A nanobody against a DUF3297 family protein, mutation by mutation

The target is a DUF3297 family protein from Sphingomonadaceae: MADKKPLPDRLSLDPRSPHFDNEVLQHGVGIRFNGKEKINVEEYCISEGWIRMAVGKSRDRHGNPMTIKMNGAVEPFYEGDEKGPGEDAEA

The starting nanobody, numbered sequentially along its chain, is: QVQLQESGGGLVQAGGSLRLSCAASGNISSSNVMGWYRQAPGKEREFVAGIFRDRTRDADSVKGRFTISRDNAKNTVYLQMNSLKPEDTAVYYCAAFGFSRRYNYWGQGTQVTVSS

Here is the predicted structure of the unmutated complex.
């Protein structure tokens, strides 16, 4: 599907964030950080060059995972969008 | 592979209450946002409420009436719907989104009908 909007410079999973974008997130977004795919990411920013991710066993005062901002090269990408060569309908 | 299943829908009179449940059939990461969406006949699907860890947001159309919550031990998200109005009549869907290799997960929906 080539009609998805370009991935934004900054995107957050926090529904209270101004960078929360449900339309983008519903398409499935993966993150490469310094060339490696990362999980447990909750926010990224391409222009500032960081991701925020959950770390270890540490918890904040509310019992949530502690997070850290990691600086580096950020490349978001749409997942689950690819079709194999033989899945198109034959004309 | 996560499957989401809604329950708790039904017919209720205006002013009444319902609680919707969304049970996940796999582990939902703390790095996923979960939410409720609804679609009335002839309308676009709209966001109702979202939850990420301990942070929540309700859509303006339901603010003060609906509350999203989560029980991580049961892997279940809830939507408490109070002061229901006929305009809340819709199919309600649960969904989960994340950044890793997680794909969009949608439930099949549960009908909520609010009569005058």
């Amino acid at each position: 599907m080539a009609d998805k909007k370009p991935l934004p410079d900054r995107l957050s999973l926090d529904p209270r964030s101004p960078h929360f974008d449900n339309e983008v997130l519903q398409h499935g977004v993966g993150i490469r950080f310094n060339g490696k795919e990362k999980i447990n990411v909750e926010e990224y920013c391409i222009s500032e060059g960081w991701i925020r991710m959950a770390v270890g066993k540490s918890r904040d005062r509310h019992g949530n995972p502690m997070t850290i901002k990691m600086n580096g090269a950020v490349e978001p990408f749409y997942e689950g969008d690819e079709k194999g060569p033989g899945e198109d309908a034959e004309a | 592979q996560v499957q989401l299943q809604e329950s708790g829908g039904g017919l209720v009179q205006a002013g009444g209450s319902l609680r919707l449940s969304c049970a996940a059939s796999g582990n939902i990461s703390s790095s996923n946002v979960m939410g409720w969406y609804r679609q009335a006949p002839g309308k676009e699907r709209e966001f109702v409420a979202g939850i990420f860890r301990d942070r929540t947001r309700d859509a303006d159309s339901v603010k003060g009436r609906f509350t999203i919550s989560r029980d991580n031990a049961k892997n279940t998200v809830y939507l408490q719907m109070n002061s229901l109005k006929p305009e809340d009549t819709a199919v309600y869907y649960c969904a989960a989104f994340g950044f890793s290799r997680r794909y969009n997960y949608w439930g099949q929906g549960t009908q909520v009908t609010v009569s005058s």

Every structure and every effect on binding described here is a computer prediction, not a measurement.

What does G98D/Y103V do to the starting design? Both positions are in the nanobody's CDR3, where G98 grazes target L13 and V29 and Y103 has no stable contact.

Result: Computed binding goes down. Neither new side chain adds a contact, and binder R101 loses its hold on target E79. A charge beside hydrophobic residues may be costly, though the two mutations cannot be separated.

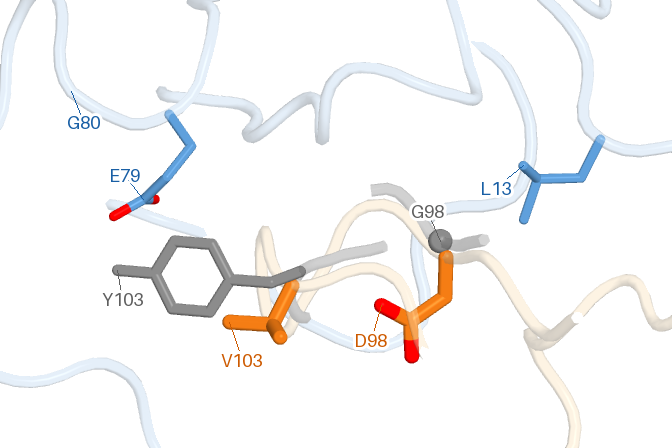
G98D/Y103V near target L13, E79 and G80, with old side chains in gray, new ones in orange and target residues in blue. The close-ups each come from a single predicted structure, whose polar contacts are dashed; only those that persist from model to model count as bonds in the text.

How does F97L/F99K fare? In CDR3, F97 rests against target Q26, while F99 sits in a largely hydrophobic pocket formed by L11, L13, L25, V29, I31, V41, E42 and Y44.

Result: Computed binding goes down sharply, and the nanobody cannot be placed reliably on the target. The likelier culprit is K99, which would have to bury a charge among greasy side chains.

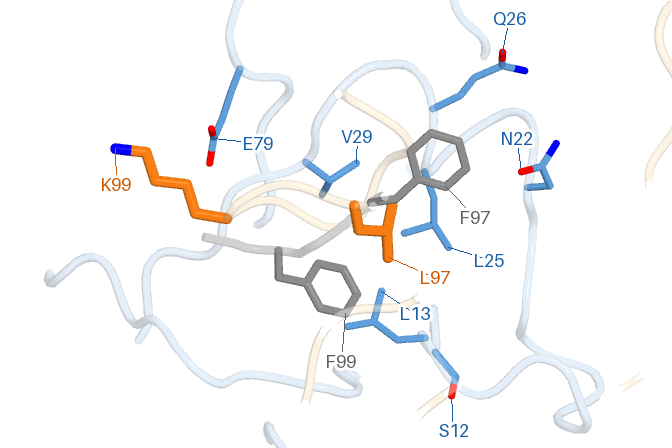
F97L/F99K laid onto the earlier pose, with target L13, L25, Q26 and V29.

What about R53G/F99N? R53, in CDR2, forms a salt bridge with target E42 and leans on P65. F99 is the pocket residue again.

Result: This candidate is far inferior by the score, with no dependable pose. A small, polar asparagine seems a poor filling for the pocket, but the lost arginine could also contribute.

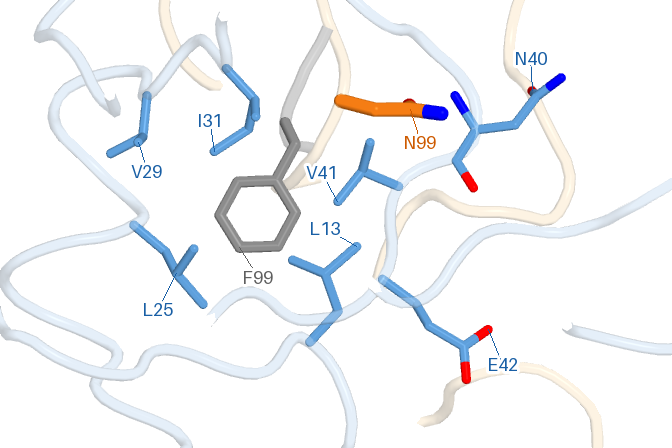
F99N laid onto the earlier pose, among target L13, L25, V29, I31 and V41.

What happens with R57F? This CDR2 arginine lies against target P15 and hydrogen-bonds to its backbone.

Result: Computed binding is about level, so the starting design remains the running best. F57 touches target P15, F20 and N22, but the bond to P15 disappears, as does one from the backbone of binder T56 to target R16. The ring's broader packing may offset those losses.

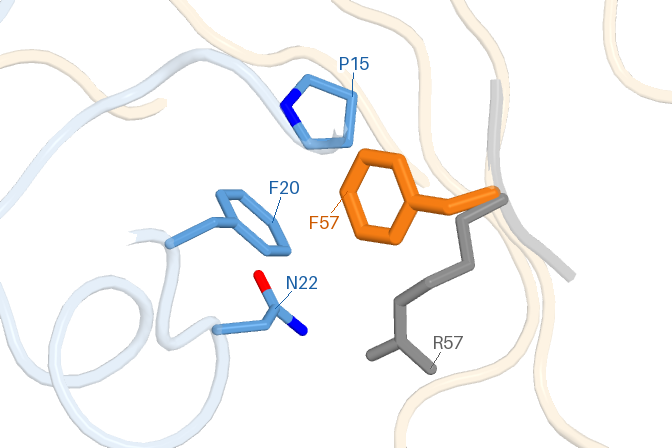
R57F beside target P15, F20 and N22, with the old binder laid onto the new pose.

And R53G by itself? It removes the side chain that pairs with target E42 and touches P65.

Result: Computed binding hardly moves. G53 only brushes target N64, while the backbone of binder D54 gains a hydrogen bond to that residue. The salt bridge appears dispensable, which points to F99N as the main cause of the earlier collapse.

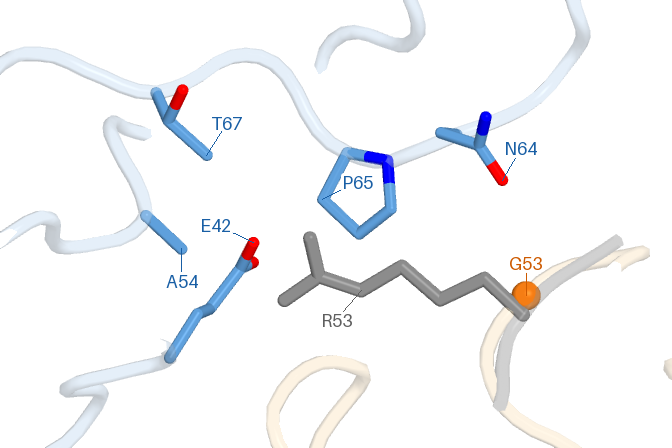
R53G with target E42, N64 and P65.

How does CDR3 respond to F97Q/G98I? F97 contacts target Q26, and G98 lies just within reach of L13 and V29.

Result: Computed binding goes down. Q97 touches target L25 and hydrogen-bonds to its backbone, but I98 merely skims V29, and binder R101 stops packing against target E79. A branched side chain may fit awkwardly where glycine was, though either mutation could be responsible.

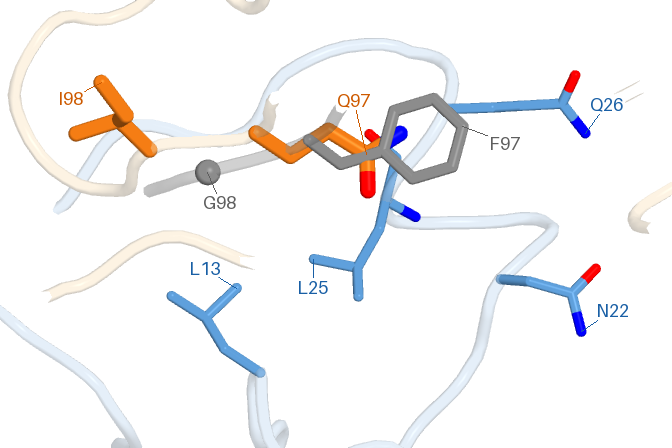
F97Q/G98I near target L13, N22, L25 and Q26.

What comes of R55Y/F99L? R55, in CDR2, lies along target D14 and R16 and makes a salt bridge with D14. F99 occupies the hydrophobic pocket.

Result: The pair is inferior by the score. Y55 covers target D14, P15 and R16 without the salt bridge, and the bond between binder T56 and target R16 goes. L99 stays in the pocket, reaching E43 but losing L25 and Y44. The pose survives, suggesting that leucine suits this site better than lysine or asparagine.

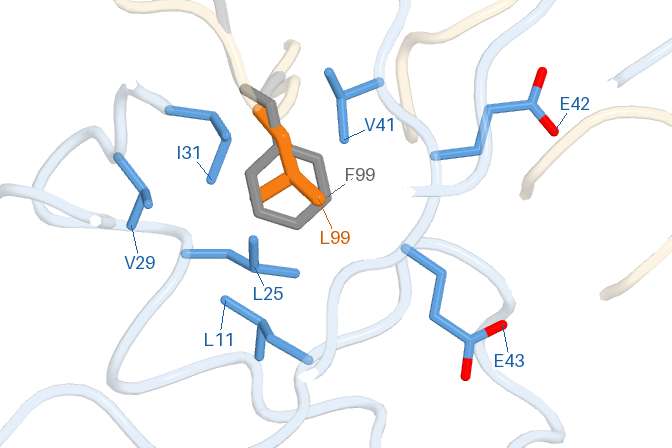
F99L among target L11, L25, V29, I31, V41, E42 and E43.

What is the effect of I51V/R57Y in CDR2? I51 makes only glancing contact with target P15, whereas R57 packs against it and bonds to its backbone.

Result: Computed binding goes down. V51 has no lasting contact, and Y57 rests on target P15 and F20 without the hydrogen bond. Phenylalanine was neutral at 57, so the extra hydroxyl or the shorter residue at 51 may account for the difference.

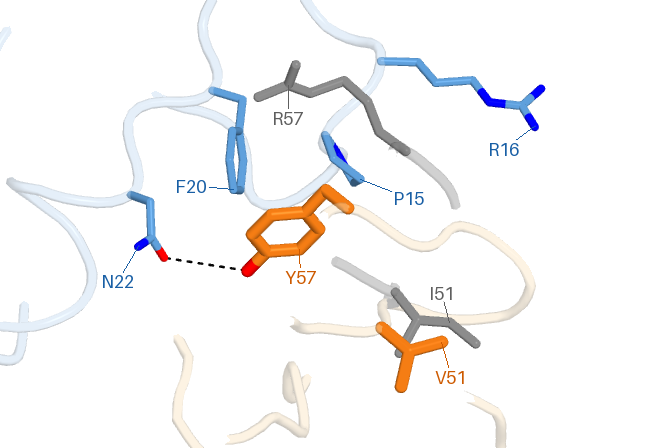
I51V/R57Y near target P15, R16, F20 and N22.

Where does R55S/F97L lead? R55 is the salt-bridge partner of target D14 and also touches R16, while F97 sits against target Q26.

Result: Computed binding goes up, and both mutations enter the running best. S55 hydrogen-bonds to target D14, L97 packs against L25 as well as Q26, and framework residue W106 now reaches Q26 too. Serine plausibly satisfies D14 without putting a positive charge beside target R16, and leucine may fit the helix more closely. Their shares are unknown, but L97 now looks an unlikely cause of the F97L/F99K collapse.

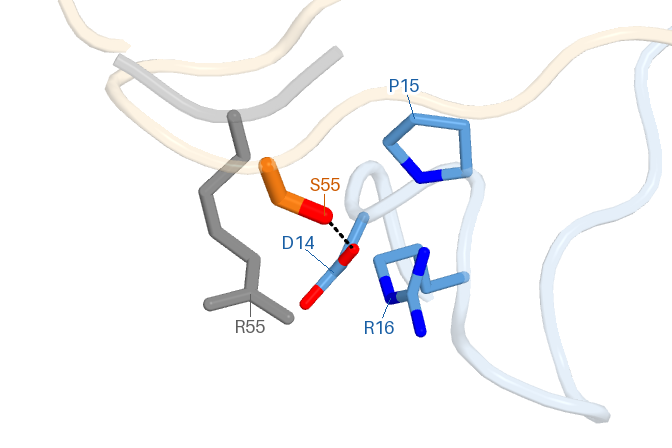
R55S beside target D14, P15 and R16.

How does the new running best take S31D/G50R? S31, in CDR1, packs against target N40 and bonds to its backbone. G50, in CDR2, is in faint contact with P15.

Result: Computed binding goes down steeply, and no trustworthy pose emerges. Aspartate could be repelled by nearby target E42, or arginine could be too large for the space at 50.

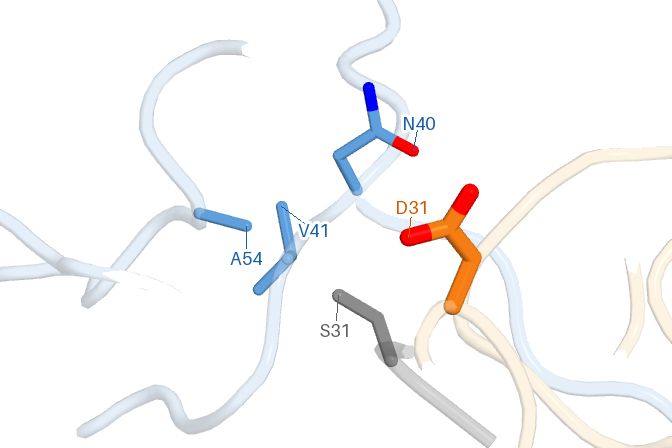
S31D with target N40, V41 and A54.

What does R101K change? In the running best, this CDR3 arginine forms a salt bridge with target E37 and touches P85.

Result: The score is essentially unchanged, and the arginine stays. K101 gives up both contacts but bonds to target E79 through its backbone, while framework R45 gains a hydrogen bond to target Q26. This salt bridge also seems replaceable.

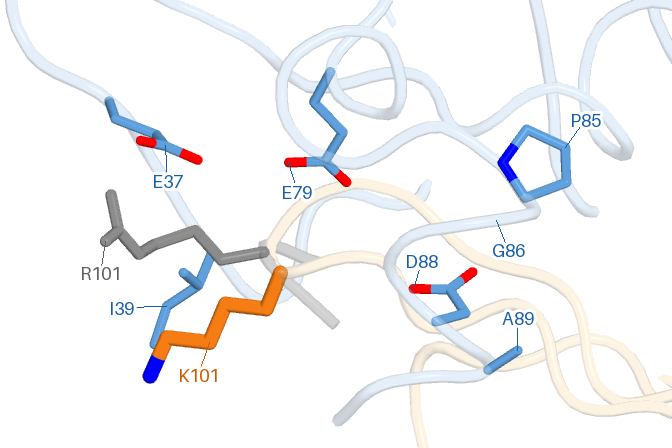
R101K near target E37, I39, E79 and P85.

What about R57I? R57 now lies against target P15 and R16, still bonded to the P15 backbone.

Result: Computed binding goes down. I57 keeps only the packing on P15. Hydrogen bonds from binder T56 to target R16 and from binder N104 to target L25 vanish as well. Isoleucine perhaps offers too little surface to repay the lost bonds, as phenylalanine apparently could.

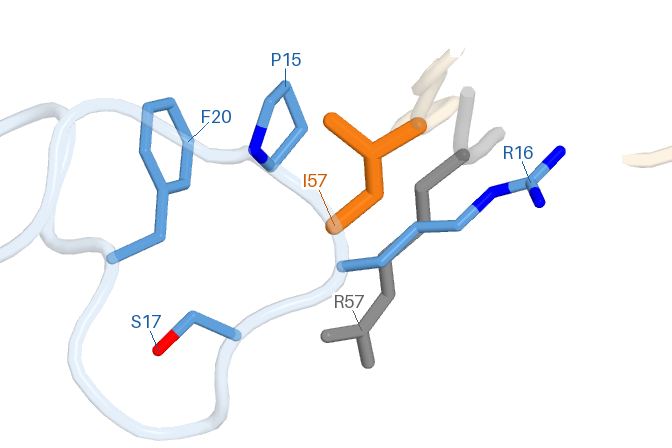
R57I with target P15, R16, S17 and F20.

How does G98S/F99L perform? G98 grazes target L13 and V29, and F99 fills the pocket next to it.

Result: This candidate is superior by the score and becomes the running best. S98 lightly touches target L13, L25 and V29, and L99 keeps the pocket contacts except Y44. Binder R101 gains a backbone-to-backbone hydrogen bond with target V29, and binder R45 bonds to Q26. Serine and leucine together may seat the loop better. F99L was also part of an inferior candidate, with another partner and background, so it cannot take the credit alone.

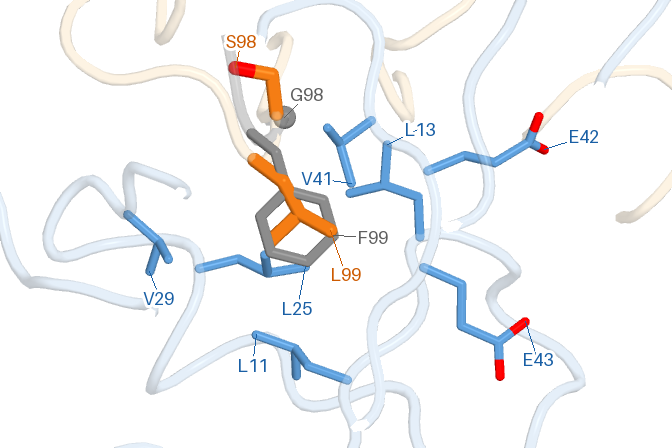
G98S/F99L among target L11, L13, L25, V29, V41 and E42.

What happens one position along, with S100L? S100 touches target I39 and pairs backbone to backbone with V29.

Result: Computed binding goes down. L100 keeps both interactions and adds packing on target E37, but binder R101 loses its backbone bond to V29. The larger side chain may nudge the loop out of position, so added contact need not help.

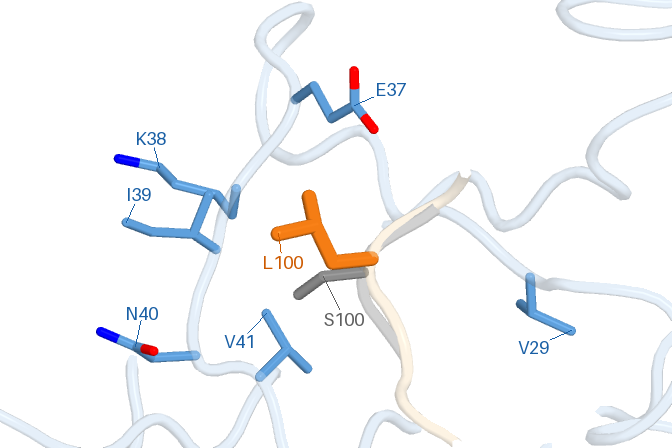
S100L near target V29, E37, I39 and N40.

What does G50A/Y103D bring? G50 is at the edge of contact with target P15, and Y103 now rests on target I39.

Result: Computed binding holds roughly steady, and neither mutation is kept. A50 packs against P15, while D103 finds no regular partner. A methyl group seems to fit at 50, though its gain may be cancelled by losses elsewhere, including that of binder F47 against target F20.

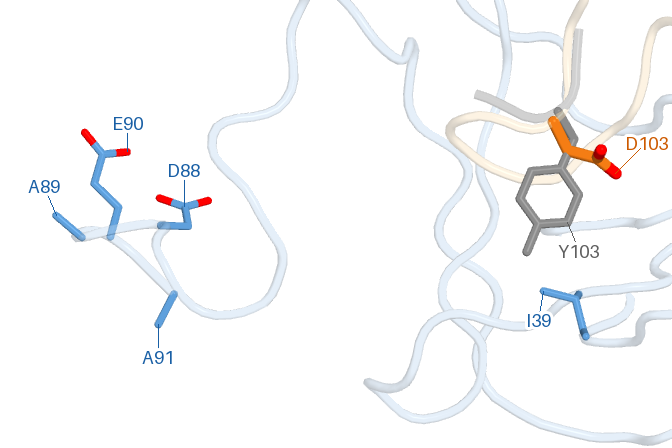
Y103D with target I39 and the tail from D88 to A91.

And N32A/Y103D? N32, in CDR1, only skims target L13, and Y103 again starts out against I39.

Result: The score shows no real difference. A32 skims L13 as before, D103 has no steady contact, and binder V33 slips off L13. Two neutral candidates with Y103D suggest that the tyrosine contributes little.

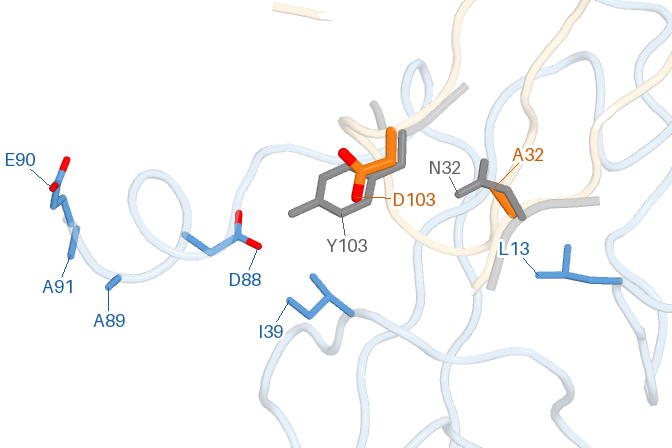
N32A/Y103D with target L13, I39 and D88 to A91.

What follows from R102G? This CDR3 arginine makes only fleeting contact with E87 and D88 in the target's acidic tail.

Result: Computed binding goes up, and G102 joins the running best. Its backbone hydrogen-bonds to target E79, and binder L99 reaches Y44 in the pocket. Glycine's flexibility probably lets the loop settle, outweighing the loss of binder Y103 against I39 and of the backbone bond from binder R101 to V29.

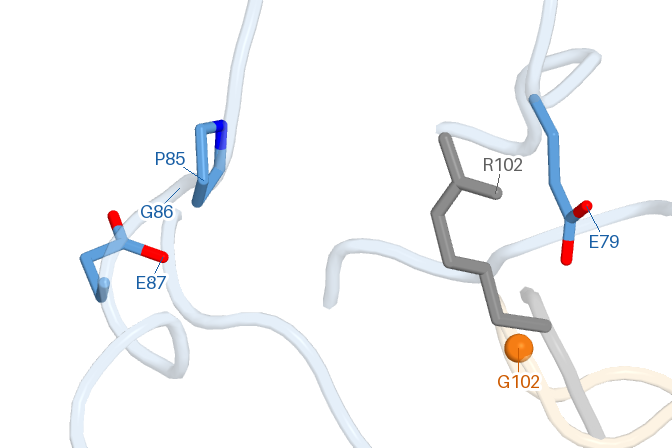
R102G near target E79, P85, G86 and E87.

What does S29L do in CDR1? S29 hydrogen-bonds to target N40 in the running best.

Result: The mutant is inferior by the score. L29 makes no stable contact, and packing is lost between binder V33 and target L13 and between binder Y37 and target N22. Leucine cannot replace the hydroxyl's bond and seems to find nothing hydrophobic in return.

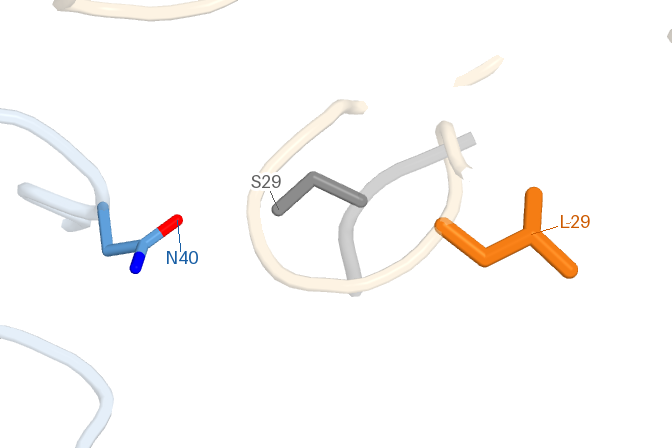
S29L next to target N40.

The best design overall carries R55S/F97L/G98S/F99L/R102G. It is far superior to the start by the score, and its interface is predicted with confidence.

Its sequence is: QVQLQESGGGLVQAGGSLRLSCAASGNISSSNVMGWYRQAPGKEREFVAGIFRDSTRDADSVKGRFTISRDNAKNTVYLQMNSLKPEDTAVYYCAALSLSRGYNYWGQGTQVTVSS

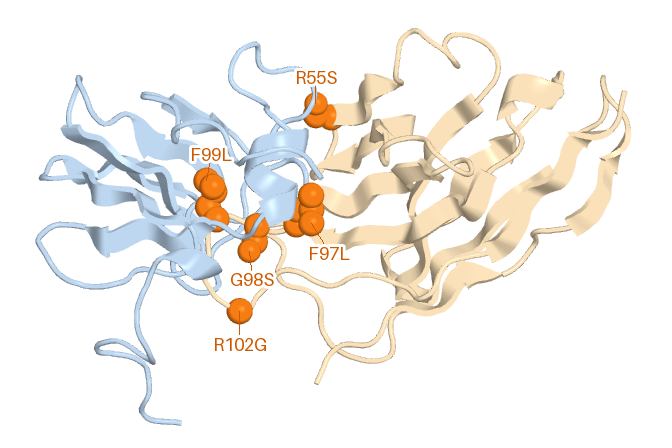
The final complex, with the target in pale blue, the nanobody in pale orange and the mutated side chains as orange spheres.

Above all, the predictions favor a hydrophobic side chain at binder position 99, filling the target pocket lined by L11, L13, L25, V29, I31, V41 and Y44. Leucine or phenylalanine fits, whereas candidates with lysine or asparagine lose the pose. Around this anchor they favor leucine at 97 against target L25 and Q26, small residues at 98 and 100, and glycine at 102, whose backbone meets target E79.

In CDR2, the modelled interface has F52 against target L13 to P15, a small hydrogen-bonding residue at 55 for D14, and arginine at 57 for P15 and R16, with phenylalanine tolerated. In CDR1, serines at 29 and 31 engage target N40. Framework residues Y37, R45, F47 and W106 cover the target stretch from F20 to Q26.

The salt bridges from binder 53 and 101, and the tyrosine at 103, appear optional. The predictions argue against leucine at 29 or 100 and isoleucine at 57. On the weaker evidence of paired mutations, they also discourage aspartate or isoleucine at 98, and aspartate at 31 combined with arginine at 50.